Mutating a minibinder against a DUF4422 protein

The target is a DUF4422 domain-containing protein from Burkholderiaceae.

Target sequence: MTNTRAANNSVQDSPWAAAFPAVLRSEVTVVTDLIRPSTATHPGSPVFVRGESLNIPYRIHHECDDTLFRRLNDAEADIYSCVLTRHHDGHVRQRHVGRLVTSPEPWIVPFVVHLCGEYVIEILAEIEASLPSMDQCVYGAFFRENPDFLKRTHDRMISYWDCYYRWLYKRKLDYVGFRVFEQFREWYVAG

Starting minibinder sequence: MKSKKEKINELIEFIYKNKKGAKLFREILFKHPPLPNPDEIIERLKKIFKKLGLSDIFYEIMKN

Folding the sequences together gives this model.
């Protein structure tokens, strides 16, 4: 039995194991072996994805290795990109949400929606630009399954607008965040 | 007398009128978490104004 640091971060012990459906366990294990332990101890964000209870960790401090990323298969790469939407560097979060927004996979949706509560307005602009390409049925189903998560994310968006952006976007519809959440409300009610 | 929140908004608005300031502030938001309270935000803004050579303007805004 190995007692290495990698062995101690098995899928059962990694907080990222709980962020993805059980059916993805093999792919998640590959990704969690790339992720060194974080010292961050913030509570995660509970969500439901097609009846499965998941938990999205708050942040990851991780040195990205592009050579390892390029060797991942499609599902592994999508999982790694989901993890990196929680990266401490906003440029990393922005790049990886851009890779994920067009995916129809239900387990990707919470990571994209989580970023709609961002203080980095450029991330919200990326999501707004992608709205026509996002799968409204999959997103709507997620919202109906997760009204508390959607409300908390909406409230966080409002708080950051009020703090950082209201001086420029004084009317709510001038601000990208309110436009994104209005679209989400329409998808929510359409089902 | 203006609230801390109103002063923060004025400081941010002033930074955005300065091309170097706007770029610096955007990078700070990209690279660092949002600060949890107004006093910490004000202290971050003070350091930004000092780096831009605008400390006199910072204190003028904070005075009122």
């Amino acid at each position: 039995m190995t007692n290495t640091r990698a062995a101690n971060n098995s899928v059962q012990d990694s907080p990222w194991a709980a962020a993805f459906p059980a059916v993805l366990r093999s792919e998640v294990t590959v990704v969690t072996d790339l992720i060194r332990p974080s010292t961050a101890t913030h509570p995660g964000s509970p969500v439901f994805v097609r009846g499965e209870s998941l938990n999205i960790p708050y942040r990851i401090h991780h040195e990205c290795d592009d050579t390892l990323f390029r060797r991942l298969n499609d599902a592994e790469a999508d999982i790694y990109s989901c993890v990196l939407t929680r990266h401490h560097d906003g440029h990393v979060r922005q790049r990886h949400v851009g890779r994920l927004v067009t995916s129809p996979e239900p387990w990707i949706v919470p990571f994209v929606v989580h970023l709609c509560g961002e203080y980095v307005i450029e991330i919200l602009a990326e999501i707004e630009a992608s709205l026509p390409s996002m799968d409204q049925c999959v997103y709507g189903a997620f919202f109906r399954e997760n009204p508390d998560f959607l409300k908390r994310t909406h409230d966080r968006m409002i708080s950051y607008w009020d703090c950082y952006y209201r001086w420029l976007y004084k009317r709510k519809l001038d601000y990208v965040g309110f436009r994104v959440f209005e679209q989400f409300r329409e998808w929510y009610v359409a089902g | 007398m203006k609230s801390k929140k109103e002063k923060i908004n004025e400081l941010i608005e002033f930074i955005y009128k300065n091309k170097k300031g706007a770029k610096l502030f955007r990078e700070i938001l990209f690279k660092h978490p949002p600060l949890p309270n107004p006093d910490e935000i004000i202290e971050r803004l003070k350091k930004i104004f000092k780096k831009l050579g605008l400390s006199d303007i910072f204190y003028e805004i904070m005075k009122n």

Every structure and outcome here is computed by a predictive model, and none is measured.

The first candidate combines Lys5→Arg and Leu29→Phe. Lys5, in the binder's first helix, forms a salt bridge with target Asp162, while Leu29, in its second helix, rests against target Tyr119 and Tyr164. The candidate is expected to be a much weaker binder, and the starting design remains the running best. No reliable bound structure emerges. Arginine preserves the charge, so a rigid ring crowding the tyrosines is a plausible cause, but either mutation could be responsible.

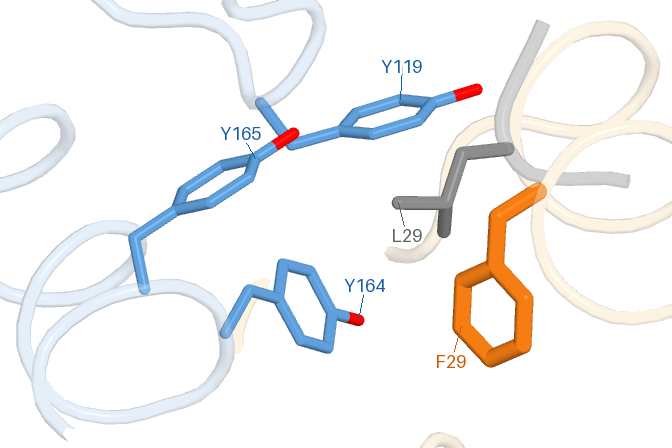
Leu29→Phe near target Tyr119, Tyr164 and Tyr165, with the old side chain gray, the new one orange and target residues blue. Here and below, any dashes link polar atoms that lie close in one sampled model; the text follows the consensus of the predictions, so the two can differ.

Next come Tyr16→Ile and Pro34→Lys. Tyr16, in the first helix, lies against target Trp167, and Pro34, in the loop after the second helix, contacts target Tyr119 and Tyr160. The modelled interface deteriorates, and both are dropped. Ile16 only grazes Trp167, while Lys34 trades proline's packing for a backbone hydrogen bond to Tyr119. The loop gains contacts elsewhere, but binder Phe25 and Leu29 leave target Tyr164. Lost packing on aromatic rings may outweigh the gains.

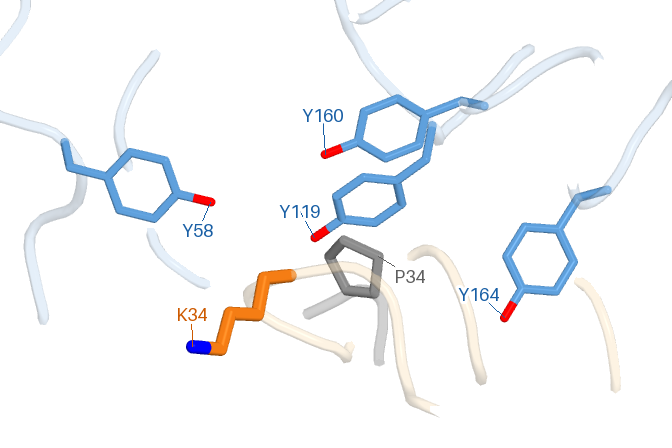
Pro34→Lys with target Tyr58, Tyr119, Tyr160 and Tyr164.

Glu13→Leu changes another first-helix neighbor of target Trp167, and is paired with Leu29→Tyr at the contact with target Tyr119 and Tyr164. Together they are expected to reduce affinity sharply, so neither is kept. The model cannot place this binder with confidence. An aromatic residue at position 29 has now twice accompanied a collapse, which suggests limited room, although both cases include a second mutation.

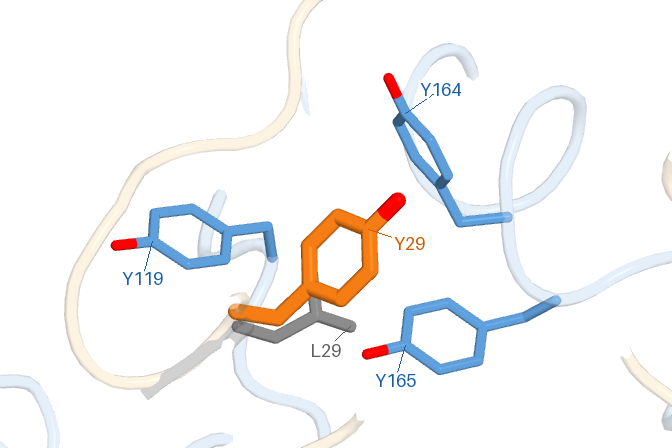
Leu29→Tyr with target Tyr119, Tyr164 and Tyr165.

Glu13→Lys, on its own, reverses the charge of that side chain lying against target Trp167. Predicted affinity is essentially unchanged, and the starting design stays. Lys13 still contacts the tryptophan, while binder Leu35 gains a backbone hydrogen bond to target Tyr164 and binder Ile12 loses touch with it. The ring probably meets the side chain's hydrocarbon stem, which glutamate and lysine both supply.

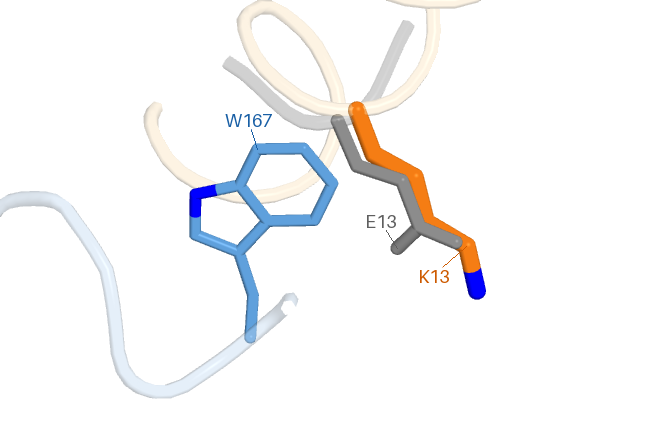
Glu13→Lys beside target Trp167.

At the end of the binder's second helix, a candidate carries Phe30→Ala and Lys31→Trp. Phe30 nestles against target Gly90, His91, Val120 and Glu122, and its backbone hydrogen-bonds to that of Gly90. Lys31 packs and forms a salt bridge with target Asp89. The modelled interface deteriorates severely, and the pair is discarded. No dependable binding arrangement is found. Removing a well-surrounded ring and a charge pair together probably costs an anchor, though their shares cannot be separated.

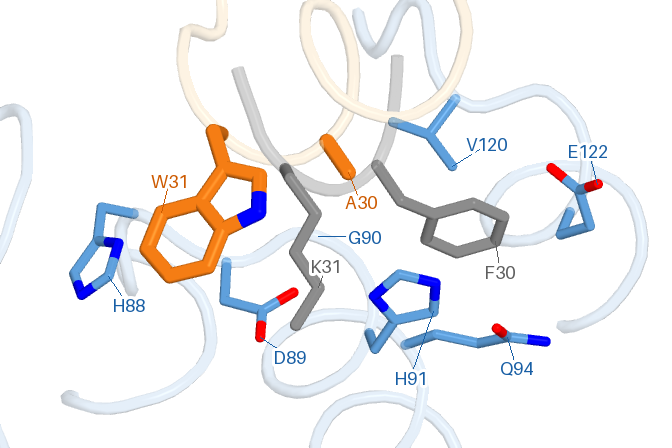
Phe30→Ala and Lys31→Trp with target residues including Asp89, Gly90, His91, Val120 and Glu122.

Asn9→His and Ile12→Leu both fall in the first helix. Asn9 only brushes target Asp162, Cys163 and Trp167, whereas Ile12 packs against Tyr164 and Trp167. This candidate is expected to be a stronger binder and becomes the running best. His9 hydrogen-bonds to the backbone of Cys163 and leans on Trp167, which Leu12 also touches. Target Tyr164 gains a backbone hydrogen bond from binder Leu35 and packing from binder Ile41. Histidine offers both a polar group and a flat ring, which seems to suit this spot, but leucine may contribute too.

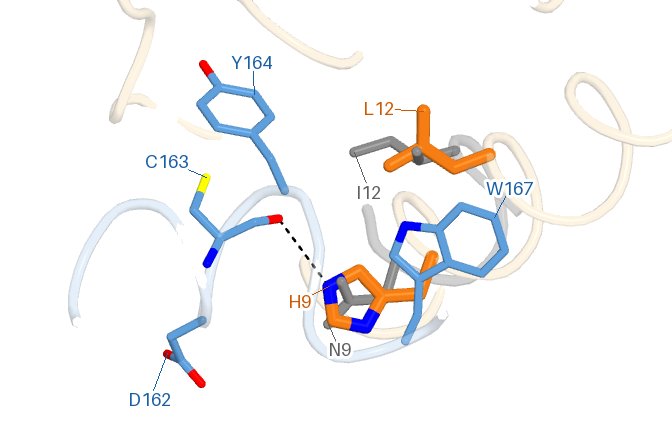
Asn9→His and Ile12→Leu with target Asp162, Cys163, Tyr164 and Trp167.

On this new background, Glu13→Leu is combined with Phe25→Gln. Glu13 contacts target Trp167, and Phe25, in the second helix, contacts target Tyr164. A large reduction in affinity is expected, and the running best stands. Leu13 keeps the tryptophan contact, but Gln25 scarcely reaches Tyr164, and binder Glu27 loses its hydrogen bond to target His91. Losing the phenyl ring could weaken the interface or the binder's own core. Leu13 also remains suspect, having appeared in an earlier poor candidate.

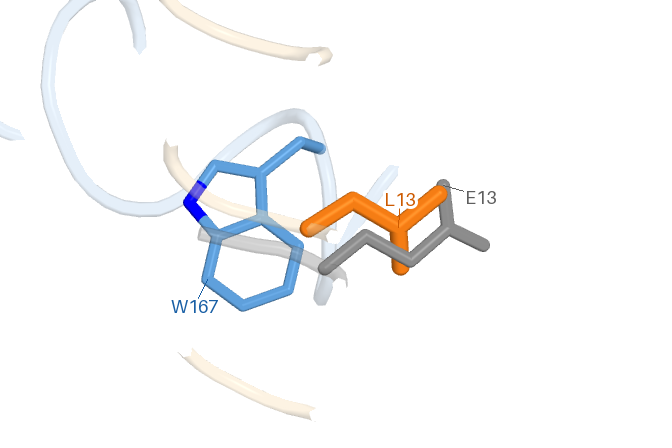
Glu13→Leu beside target Trp167.

Glu13→Lys returns alone, again altering the contact with target Trp167. The modelled interface is about as good as before, so Glu13 stays. Lysine maintains the packing and brings its positive charge near target Lys170. Any repulsion appears to be tolerated, perhaps because flexible side chains can turn their tips toward water.

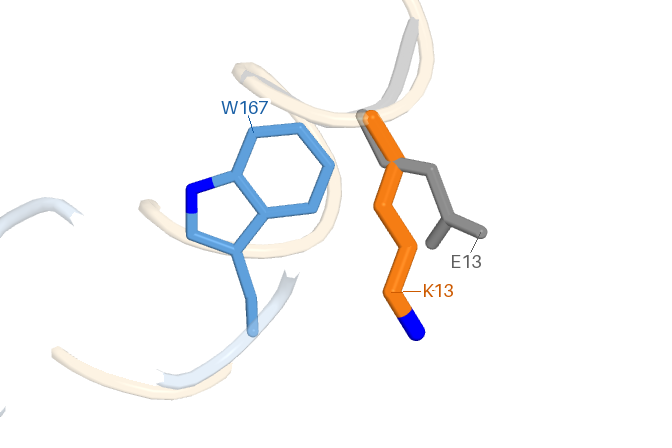
Glu13→Lys beside target Trp167, in the design containing His9 and Leu12.

Tyr16→Gln replaces the binder's aromatic neighbor of target Trp167. A weaker binder is expected, and the tyrosine is retained. Gln16 still touches the tryptophan, so the mere presence of a contact does not explain the result. A broad ring probably covers Trp167 better than a slim polar chain, a reading also consistent with the Ile16 candidate.

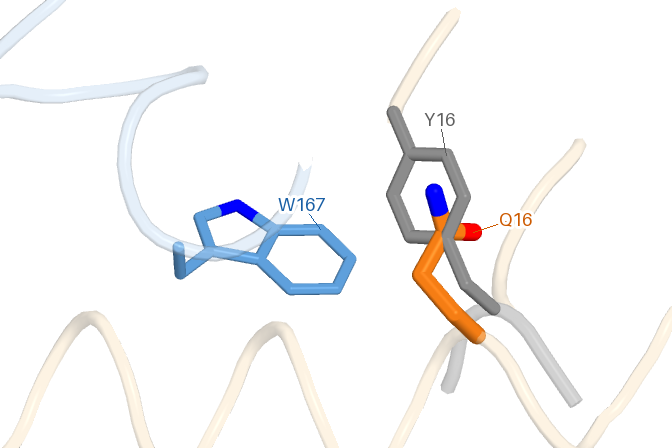
Tyr16→Gln beside target Trp167.

Leu29→Met revisits the binder position between target Tyr119 and Tyr164. It is expected to leave affinity about the same and is not adopted. Met29 contacts both tyrosines, as leucine does. Being hydrophobic and flexible, it can presumably fit a space that a rigid ring might not.

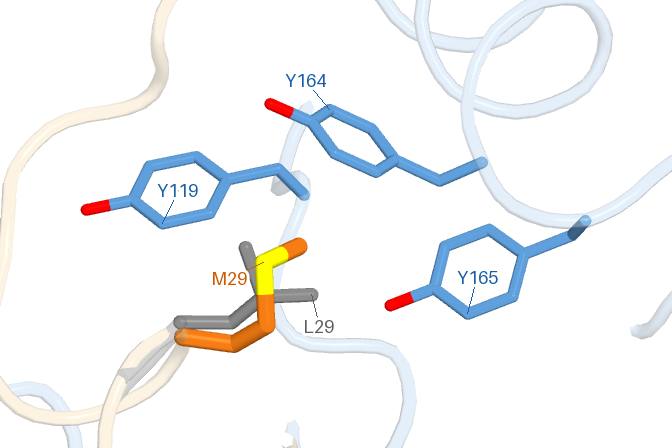
Leu29→Met with target Tyr119, Tyr164 and Tyr165.

The following candidate joins Glu27→Gln with Pro34→Ser. Glu27, in the second helix, hydrogen-bonds to target His91, and Pro34 lies against target Tyr119 and Tyr160. The modelled interface improves, and both mutations enter the running best. Gln27 has no consistent partner on the target, while Ser34 makes a backbone hydrogen bond to Tyr119. The binder seems to settle differently: its Lys5 now packs against target Asp162 and Cys163, and its Ile8 against Tyr164, while its Phe25 leaves Tyr164 and its Leu29 leaves both Tyr119 and Tyr164. A freer loop may permit this shift, but neither mutation is tested alone.

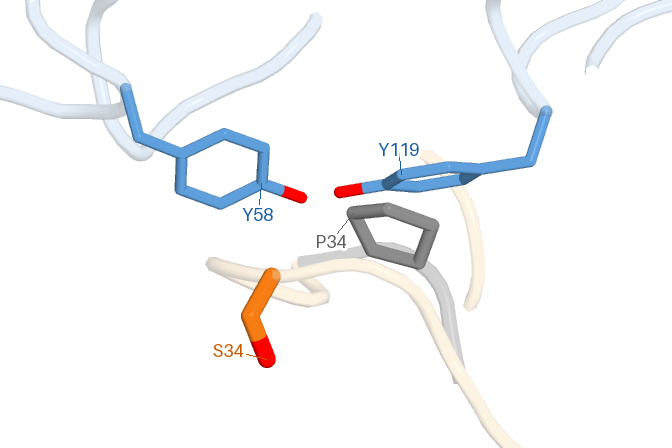
Pro34→Ser with target Tyr58 and Tyr119, the previous binder superimposed on the new pose.

Ser34→Gly then removes the side chain from the loop residue whose backbone bonds to target Tyr119. This is expected to enhance affinity, and glycine is carried forward. The hydrogen bond survives, and binder Leu29 and His32 now pack against Tyr119, while binder Leu35 withdraws from Tyr119 and Tyr160. Glycine allows backbone angles that other residues resist, which likely helps the loop fit around the tyrosine.

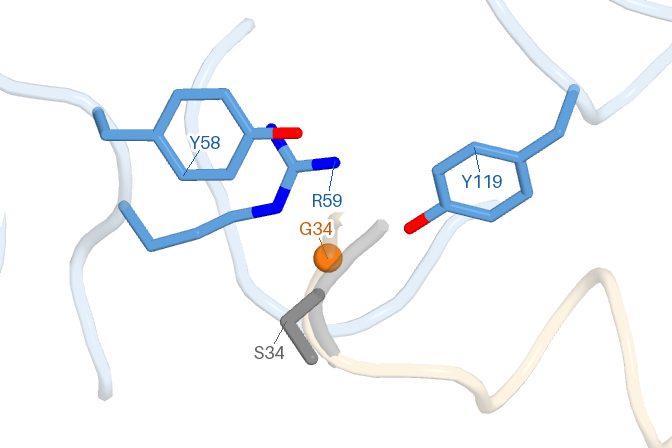
Ser34→Gly with target Tyr58, Arg59 and Tyr119.

His9→Gln and Leu35→Ala are tried together. His9 now hydrogen-bonds to the backbone of target Asp162 and Cys163 and touches Trp167. Leu35, in the loop, contacts target His42 and Tyr58, with a backbone hydrogen bond to the latter. The candidate is expected to be a weaker binder and is set aside. Gln9 keeps only the Trp167 contact, and Ala35 sits against target Tyr119 and Tyr160 instead. Binder Ile8 and Leu12 also lose Tyr164, and binder His32 loses its packing on Tyr119. Missing hydrogen bonds at either mutated site could account for the decline.

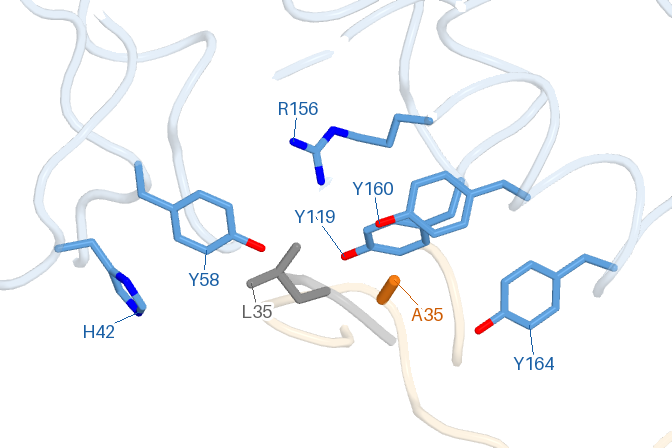
Leu35→Ala with target residues including His42, Tyr58, Tyr119 and Tyr160.

Gly34→Pro and Asn37→Thr alter loop residues that make backbone hydrogen bonds to target Tyr119 and Tyr164, respectively. The modelled interface deteriorates greatly, leaving the running best unchanged. Pro34 turns to packing and backbone bonding with target Tyr58, and Thr37 holds no stable contact. Binder Pro33 and Leu35 lose their backbone bonds to target Arg59 and Tyr58, and binder Ile8 leaves Tyr164. Proline restricts the backbone and lacks an amide hydrogen, so it may disrupt the loop's fit, though threonine could share the blame.

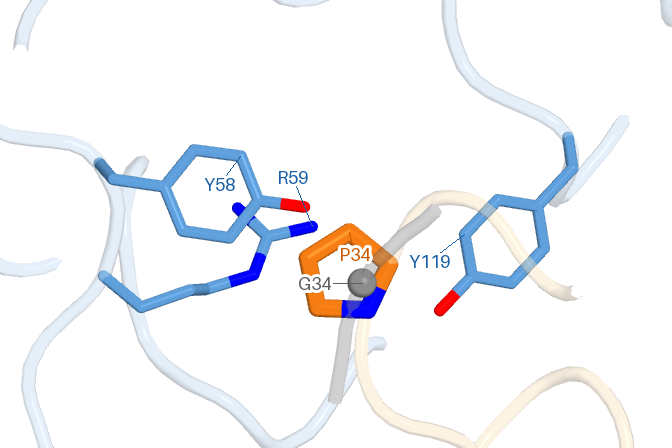
Gly34→Pro with target Tyr58, Arg59 and Tyr119.

Another candidate pairs Leu29→Val with Pro38→Arg. Leu29 currently contacts target Tyr119, while Pro38, in the binder's third helix, only skims target Cys163 and Tyr164. Expected affinity falls steeply, and both are rejected. Val29 touches target Tyr119 and Val120, Arg38 makes marginal contact with Asp162 and Cys163, and binder Pro36 gains Tyr164. These contacts do not explain the loss. Valine's poor fit in helices, or removal of a proline that helps start one, might matter.

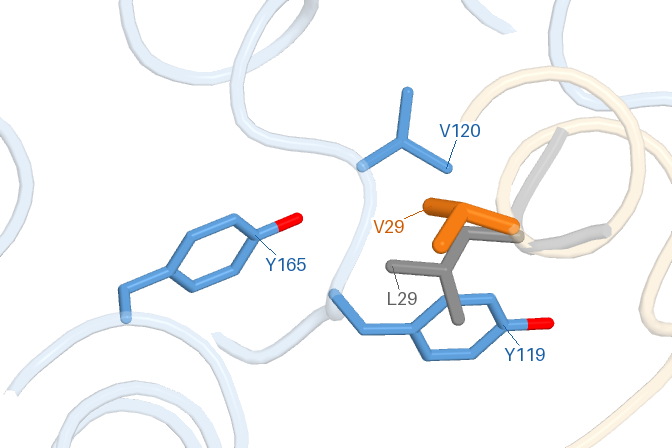
Leu29→Val with target Tyr119, Val120 and Tyr165.

Leu12→Arg puts a charge where the first helix meets target Tyr164 and Trp167. It comes with Pro33→Val, at a loop residue whose backbone bonds to target Arg59. A far weaker binder is expected, so the running best holds. The prediction yields no trustworthy complex. Burying arginine in a hydrophobic patch could be costly, as could changing the loop's shape.

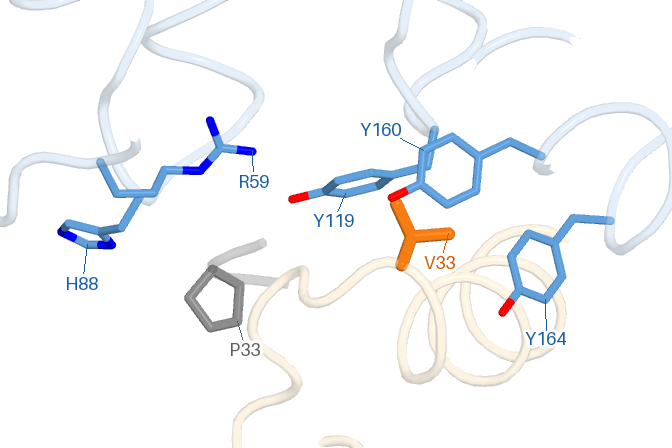
Pro33→Val with target residues including Arg59, His88 and Tyr119, the variant superimposed on the earlier design's pose.

Leu29→Met is now combined with Leu35→Asp. Leu29 touches target Tyr119, and Leu35 packs against target His42 and Tyr58 while bonding to Tyr58 through its backbone. The pair is expected to enhance affinity and gives a new running best. Met29 reaches both Tyr119 and Tyr164. Asp35 gives up leucine's packing but keeps the backbone bond and adds a hydrogen bond to target Tyr160, whose hydroxyl is a natural partner for a carboxylate. Methionine alone was neutral earlier, which hints at a role for aspartate, but the background has changed and either may help.

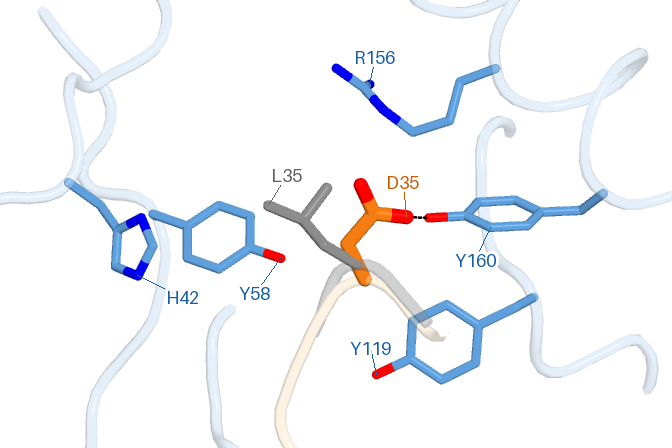
Leu35→Asp with target His42, Tyr58, Tyr119, Arg156 and Tyr160.

This design is the overall best. Relative to the start, it carries Asn9→His, Ile12→Leu, Glu27→Gln, Leu29→Met, Pro34→Gly and Leu35→Asp. Its interface is modelled with confidence, and it is expected to be a much stronger binder.

Final sequence: MKSKKEKIHELLEFIYKNKKGAKLFRQIMFKHPGDPNPDEIIERLKKIFKKLGLSDIFYEIMKN

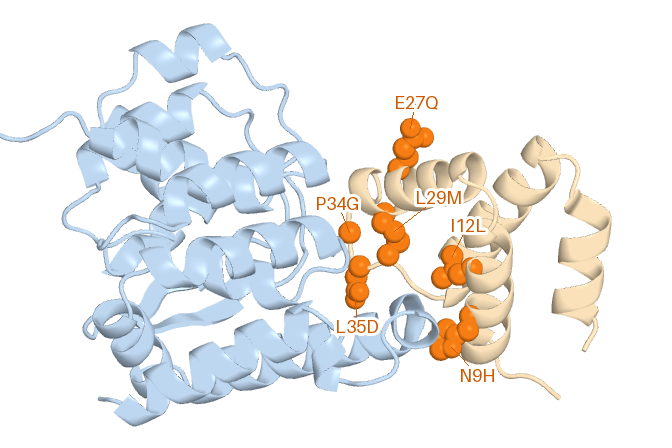
The final complex, with the target pale blue, the binder pale orange and side chains that differ from the start shown as orange spheres.

The predictions favor a binder that covers the target's aromatic residues and adds well-placed polar bonds around them. Target Tyr164 and Trp167 are served by hydrophobic binder residues at 8, 12 and 41 and by a ring at 16. Histidine at 9 both packs and bonds to the target backbone, while position 13 accepts glutamate or lysine. Near target Tyr119, position 29 suits leucine or methionine. Binder Phe30 stays against target Gly90, His91, Val120 and Glu122, and binder Lys5, Arg26 and Lys31 pair with target Asp162, Glu122 and Asp89, although none of these is tested alone. In the loop, the predictions favor glycine at 34 and accommodate aspartate at 35, within a backbone that bonds to target Tyr58, Arg59, Tyr119 and Tyr164.

The clearest change to avoid is replacing the ring at binder position 16 with glutamine. Evidence from paired mutations also cautions against aromatics or valine at 29, arginine at 12, leucine at 13, losing Phe25, Phe30 or Lys31, and disturbing the loop, particularly by restoring proline at 34.